# Fitting a helical minibinder to GTP pyrophosphokinase

A surface built from a helix, an adjacent strand and their loops poses a mixed chemical problem. Nonpolar side chains lie beside charged groups and exposed backbone, so a partner that covers the former may also have to replace the hydrogen bonds that water supplies to the latter. The target here was such a surface on GTP pyrophosphokinase from Eubacteriales, and the binder was an 87-residue miniprotein. Every structure and binding effect below came from computation, not from measurement.

Target sequence: MEVSWSSAGKGKFEAEIQIKAIDRRGIVNEITHIVAMDKLSLNGINARKGKDSIVSINLLVEVNDTEELKILMKKLKAIPGVESIYRMTN

Starting binder: SIEELIKEVQKLVKDDPELQKKLQRVIDKYKNGSESALEIAAKIINILYEVLIVLEEKGIDDEKLKKYVKKLPEKFEDLFYEKLRNQ

Predicted structure:
């Protein structure tokens, strides 16, 4: 059975989000704080320093559905210094 | 050190089976070397914010404890930022 998203049980799916933000202290704390407030599992986080004082952060989270993901992305976009946020497709 | 900070987090989650389980999984990955120090630190920061949420949900009104727990993510973030800067 192919699991691209799930409607019940252990059917949470993992989403990858790319965040581009101004490289400042506190950005990782604010991201992880929001993930915890939404009671989501943080499966992974990677950060790479980009050009022009921008940091690229890839976030792996488990969500129950796309609405939950949409809410999370909206909150993350509102963090001061976040310039863009995209859901990565695999 | 990250090991010393992990011991502090272990004390904080000692009586919460769900968070203890989450932390143990992170510790296992740290010991096995299967994840980078950056990933381990970020996951522990996330657990620390869950501790604050649990304290709030249980109605625990210990401001000294809450302030202590809030400072630990800052220490882990400093380690994370150092690793990012050294990439």
């Amino acid at each position: 059975m192919e699991v691209s998203w799930s409607s019940a049980g252990k059917g949470k799916f993992e989403a990858e989000i790319q965040i581009k933000a101004i490289d400042r202290r506190g950005i990782v704390n604010e991201i992880t704080h929001i993930v915890a407030m939404d009671k989501l599992s943080l499966n992974g986080i990677n950060a790479r320093k980009g050009k022009d004082s921008i940091v690229s952060i890839n976030l792996l989270v488990e969500v129950n559905d796309t609405e939950e993901l949409k809410i999370l992305m909206k909150k993350l976009k509102a963090i001061p210094g976040v310039e863009s946020i995209y859901r990565m497709t695999n | 050190s990250i090991e010393e900070l992990i011991k502090e987090v272990q004390k904080l989650v000692k009586d919460d089976p769900e968070l203890q389980k989450k932390l143990q999984r992170v510790i296992d990955k740290y010991k096995n070397g299967s994840e980078s120090a950056l990933e381990i630190a970020a996951k522990i920061i996330n657990i620390l914010y869950e501790v604050l949420i649990v304290l709030e949900e249980k109605g625990i009104d210990d401001e000294k404890l809450k302030k202590y727990v809030k400072k630990l993510p800052e220490k882990f973030e400093d380690l994370f930022y150092e690793k990012l800067r050294n990439q």

The binder faced the target mainly through its third and fourth helices. In each round, a script made substitutions in the baseline, the best design up to that point, and the variant was compared with it.

## Round 1: L84→T

With L84→T in helix 4, the binder ranked lower. The leucine had lain against target A47, R48, K49 and V55, whereas the variant could not be placed with confidence. Threonine is shorter and more polar, and probably covered this strand surface less well.

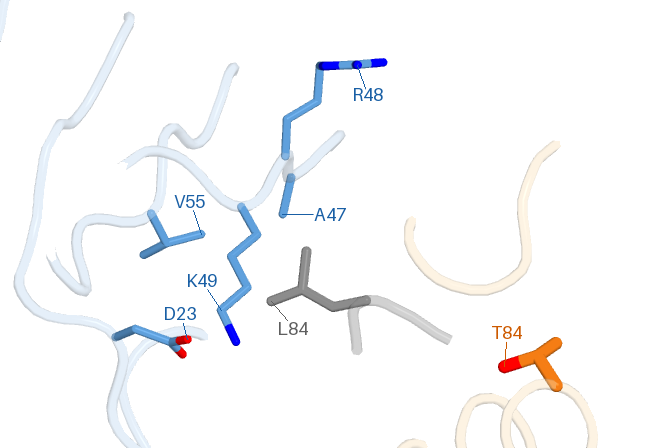
L84→T, laid onto the earlier pose, near target A47, R48, K49 and V55, with the old side chain gray, the new one orange and target residues blue. Only one of the repeated predictions is pictured each time, with dashes for its possible hydrogen bonds; the text goes by what most predictions agree on, which may be fewer bonds.

## Round 2: E77→S

The helix 4 substitution E77→S underperformed in silico. Glutamate had rested against target G26 and hydrogen-bonded to its backbone. No reliable binding geometry emerged with serine, which may have been too small to maintain contact there.

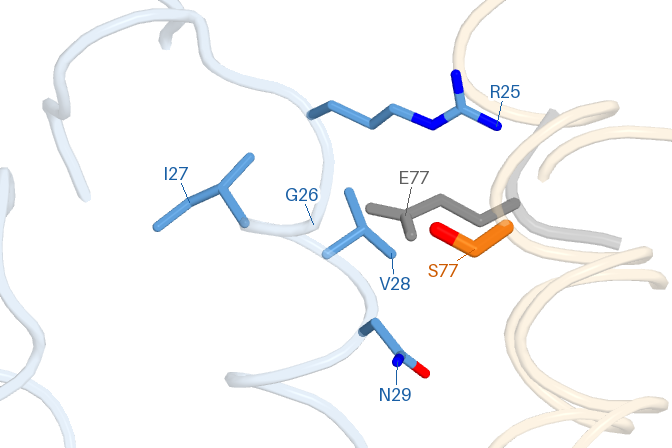
E77→S beside target R25, G26 and N29.

## Round 3: E39→D/E77→D

Shortening two glutamates, E39→D/E77→D, left the ranking essentially unchanged. In helix 3, D39 hydrogen-bonded to the backbone of target I45, a residue E39 had only grazed. D77 kept the bond to target G26, touched N29 and formed a salt bridge with R25. These added contacts brought no net predicted gain, and the starting design remained the baseline.

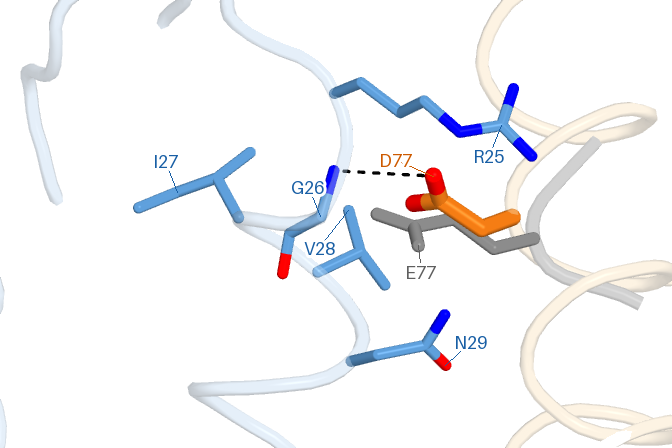
E77→D beside target R25, G26 and N29.

## Round 4: Y49→K/E57→F/F80→W/R85→M

The combination Y49→K/E57→F/F80→W/R85→M was predicted to be severely damaging. In helix 3, Y49 had covered target N29 and H33, and E57 had paired with target K39. In helix 4, F80 had met target V28 and A47, while R85 had no consistent partner. The variant's placement was uncertain, and the loss of a ring, the loss of a charge pair and the added bulk could each have contributed.

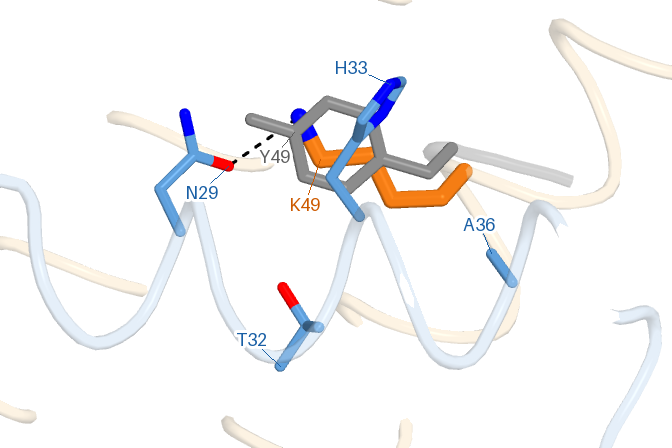
Y49→K near target N29, T32, H33 and A36.

## Round 5: A42→S

By the model, A42→S in helix 3 made the binder less likely to bind. The alanine methyl group had sat against target I45, and the serine variant yielded no dependable complex. A hydroxyl group at this nonpolar contact may have had to shed water without finding a replacement partner.

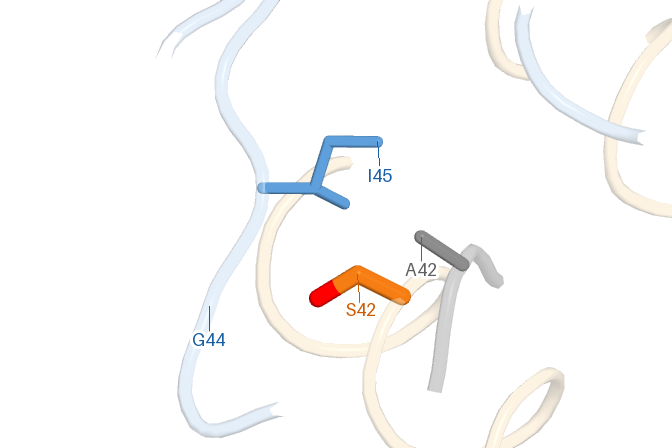
A42→S next to target G44 and I45.

## Round 6: E56→K

The charge reversal E56→K in helix 3 ranked higher and became the baseline. Neither residue made a lasting contact with the target, so no direct interaction explained the result. Elsewhere, binder Y49 shifted from target N29 to T32, F76 reached target V28, and the backbone of P73 bonded to target N29, while the E57 salt bridge disappeared.

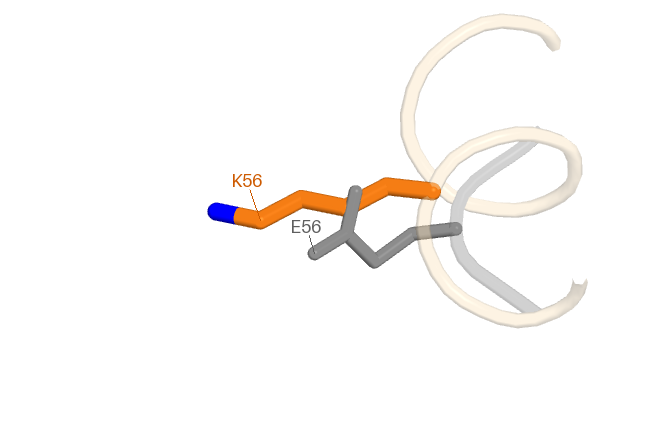
E56→K, with no target residue close enough to be drawn.

## Round 7: E77→T

On the new baseline, E77→T was expected to reduce affinity. Threonine kept a hydrogen bond to target N29 but lost the glutamate's contacts with R25 and G26. The E57 salt bridge returned, but the contacts of binder P73 and F76 lapsed, as did a bond from Y81 to target D23. In this setting, the shorter side chain seemed to hold helix 4 less closely.

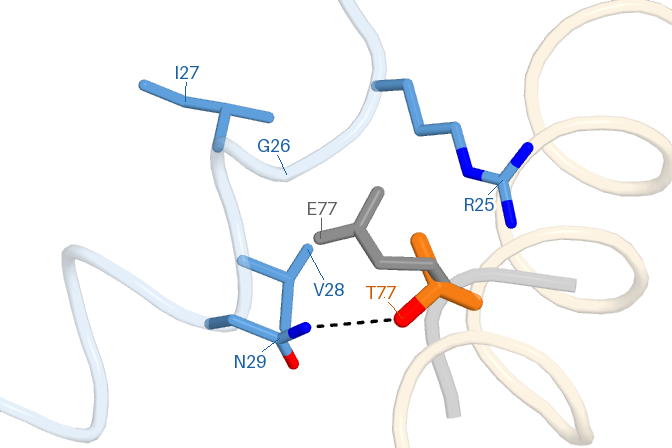
E77→T beside target R25, G26 and N29.

## Round 8: E39→S/K43→Q

The helix 3 pair E39→S/K43→Q outperformed the baseline in silico and was carried forward. Where glutamate had only brushed the target strand, S39 nestled against I45 and bonded to its backbone. K43 had touched target N43 and bonded to its backbone, whereas Q43 lay along L42, N43 and G44. Binder K29 now bonded to that backbone, and E57 again paired with target K39. Neutral polar groups plausibly suited the strand, although the two substitutions were not tested separately.

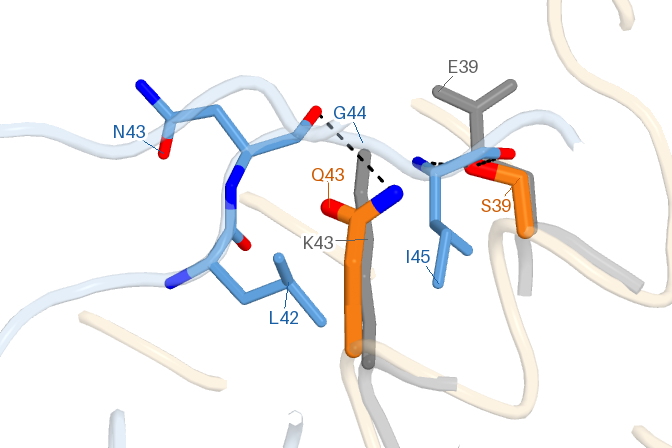
E39→S and K43→Q along target L42, N43, G44 and I45.

## Round 9: Q43→L/E50→A

A more hydrophobic helix 3, made by Q43→L/E50→A, ranked lower. Leucine touched the same target residues as glutamine but could form no side-chain hydrogen bonds. A50 gave up the glutamate's contact with target K39 and scarcely reached A36. Binder S39 also lost its packing against target I45. Either substitution could have been responsible.

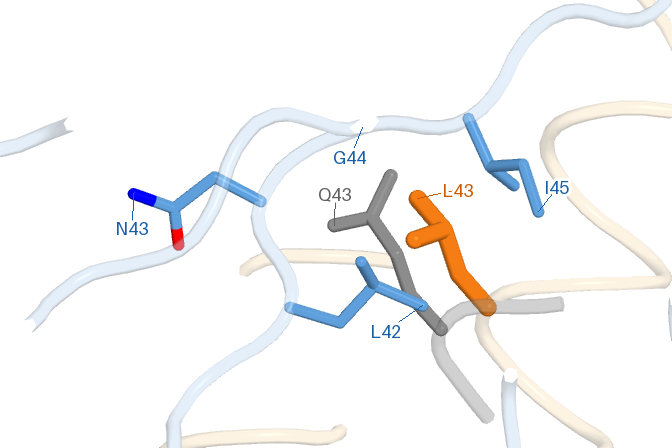
Q43→L along target L42, N43, G44 and I45.

## Round 10: E50→Q

E50→Q was predicted to be tolerated, with no clear gain, and was not retained. Glutamine preserved the contact with target K39, added one with A36 and bonded to the backbone of L40. A negative charge at binder position 50 therefore appeared dispensable.

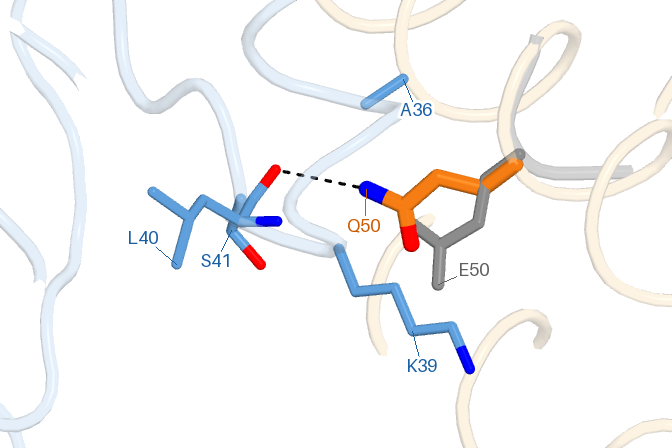
E50→Q near target A36, K39 and L40.

## Round 11: F80→L

F80→L in helix 4 was expected to enhance affinity and entered the baseline. Phenylalanine had spanned target V28 and A47, while leucine settled against V28 and N29. Binder L38 also reached target V28, and hydrogen bonds appeared from K22 to target S41 and from Y49 to target N29, although L84 lost target V55. The smaller hydrophobic side chain may have let the helices seat more comfortably around the valine.

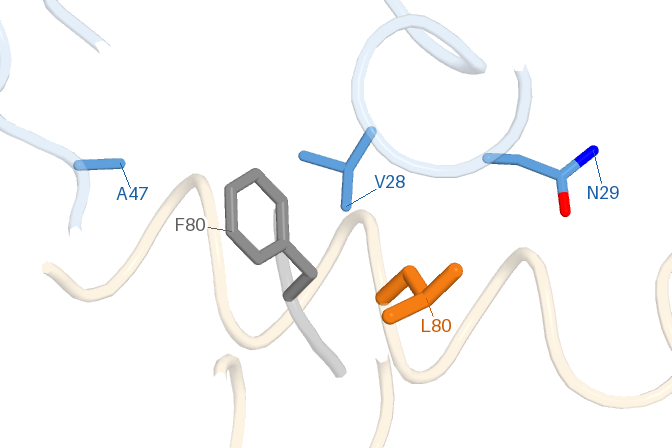
F80→L among target V28, N29 and A47.

## Round 12: I45→M

The model judged the binder more likely to bind after I45→M in helix 3, and this substitution was kept. Isoleucine had made only glancing contact with target N29 and T32, whereas methionine packed against T32. Its longer, unbranched chain probably reached the target helix more easily. Binder E77 also gained a hydrogen bond to target N29.

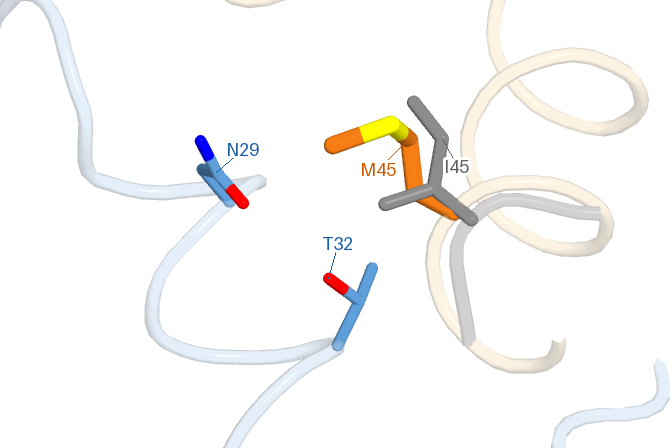
I45→M facing target N29 and T32.

## Round 13: Q43→S/N46→D/E57→P/E77→K

Together, Q43→S/N46→D/E57→P/E77→K ranked far lower. The model found no convincing arrangement for the complex, and several causes were plausible. Serine shortened the side chain lining the target strand. N46 had bonded to the backbone of target T32 and L42, and aspartate lacks its amide donor. Proline removed the salt bridge to target K39 and could distort helix 3, while K77 put a positive charge near target R25.

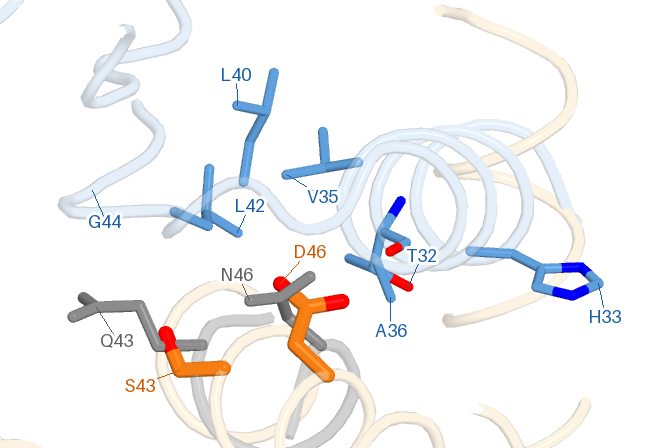
N46→D and Q43→S, laid onto the earlier pose, near target T32, L40, L42 and G44.

## Round 14: Y49→H/K71→E/E77→T/R85→Q

The set Y49→H/K71→E/E77→T/R85→Q was predicted to be advantageous, and all four substitutions passed into the baseline. H49 preserved the tyrosine's hydrogen bond to target N29 and its contacts with T32 and H33. Position 71, in helix 4, had no regular target partner before or after. T77 lost the bond to target G26 but touched R25 and bonded to N29. Q85 bonded to target D23 and K49, where arginine had merely skimmed D23, and binder E74 formed a salt bridge with target R25.

No single substitution could be credited. Since E77→T had ranked lower alone in round 7, its cost was either outweighed here or eased by the altered surroundings, perhaps by E74 engaging the arginine.

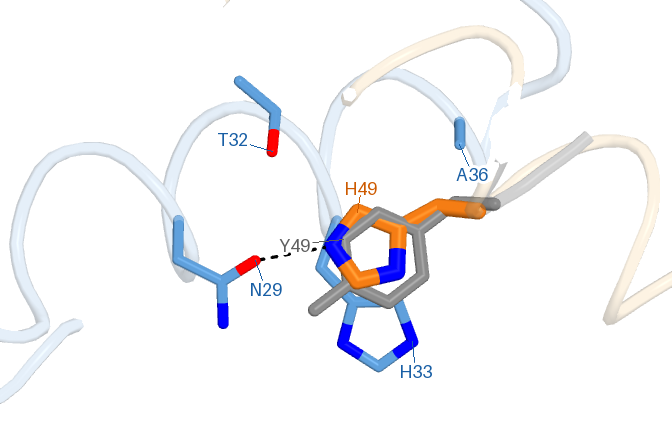
Y49→H facing target N29, T32 and H33.

## Round 15: S39→L/L84→N

S39→L/L84→N underperformed in silico by a wide margin. L39 touched target G44 and I45 but lost the serine's backbone hydrogen bond, and binder K29 and Q43 lost theirs to target N43. N84 abandoned the leucine's contact with target V28 and hardly reached target K49. The pair thus appeared to weaken both a polar network and a hydrophobic contact, in unknown proportions.

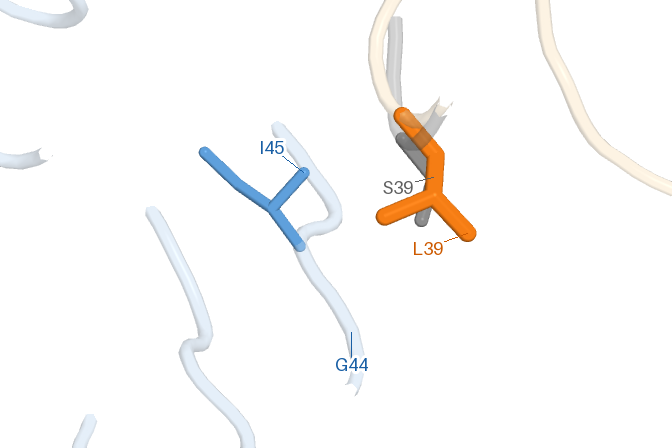
S39→L next to target G44 and I45.

## Round 16: S39→V/D78→E

A large drop in predicted affinity followed S39→V/D78→E. The variant had no well-defined position on the target. Valine lacked the hydroxyl that had bonded to the backbone of target I45, while glutamate kept the charge of D78 in helix 4 but may have misaligned its salt bridge with target R25. The result echoed round 15, although neither round isolated position 39.

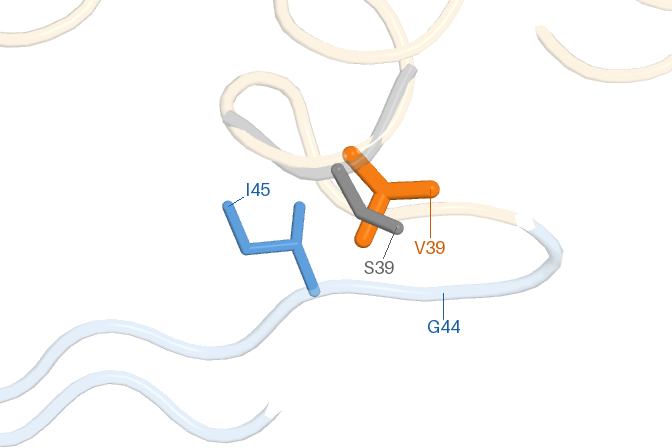
S39→V next to target G44 and I45.

## Round 17: Q43→L

On its own, Q43→L left the binder much less likely to bind, by the model. Leucine touched target L42, G44 and I45 but lost the glutamine's hydrogen bond to the N43 backbone. Binder S39 no longer packed against target I45, and M45 shifted from target T32 to N29. Together with round 9, this suggested that nonpolar contact could not replace a polar partner for the strand.

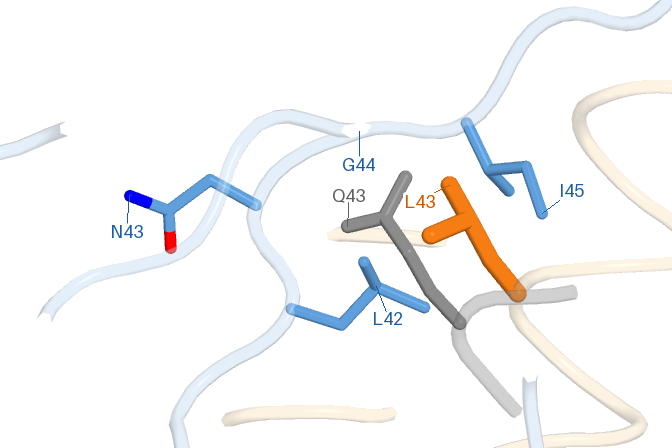
Q43→L along target L42, N43, G44 and I45.

## Round 18: D78→N

D78→N ranked about level with the baseline and was not adopted. The salt bridge to target R25 became a neutral hydrogen bond. Asparagine has nearly the same shape as aspartate, and with binder E74 also available to the arginine, that may have sufficed.

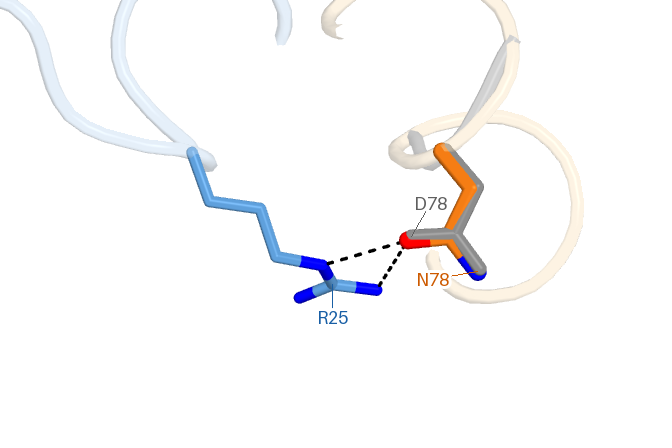
D78→N beside target R25.

## What the predictions favored

The best design was that of round 14, which ranked far above the start and had a confidently predicted interface. It carried E39→S/K43→Q/I45→M/Y49→H/E56→K/K71→E/E77→T/F80→L/R85→Q.

Final binder: SIEELIKEVQKLVKDDPELQKKLQRVIDKYKNGSESALSIAAQIMNILHEVLIVLKEKGIDDEKLKKYVKELPEKFTDLLYEKLQNQ

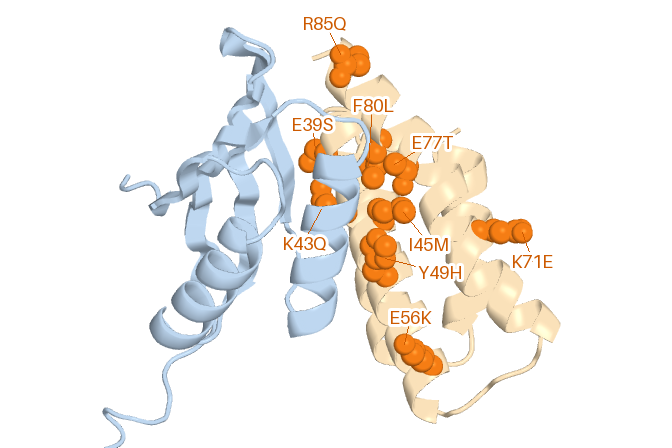
The final complex, with the target pale blue, the binder pale orange and the side chains that differ from the start shown as orange spheres.

The predictions favored hydrophobic side chains of well-matched size on the binder: alanine at 42 against target I45, methionine at 45 against target T32, and leucines at 80 and 84 around target V28. Beside these, they favored neutral hydrogen-bonding groups for the target's exposed backbone. The evidence was clearest for Q43, with S39 supported only by combined substitutions and N46 mainly by its contacts.

Around this core, binder H49 and T77 engaged target N29, I53 covered target A36 and M37, and Q85 linked target D23 and K49. Binder E57 paired with target K39, and E74 and D78 with target R25, although an amide served about equally well at 78.

The predictions argued against polar replacements at binder positions 42 and 84, leucine at 43 and, less certainly, nonpolar residues at 39. They also discouraged trading E77 for serine or threonine in isolation, since threonine appeared there in a higher-ranking design only alongside other changes.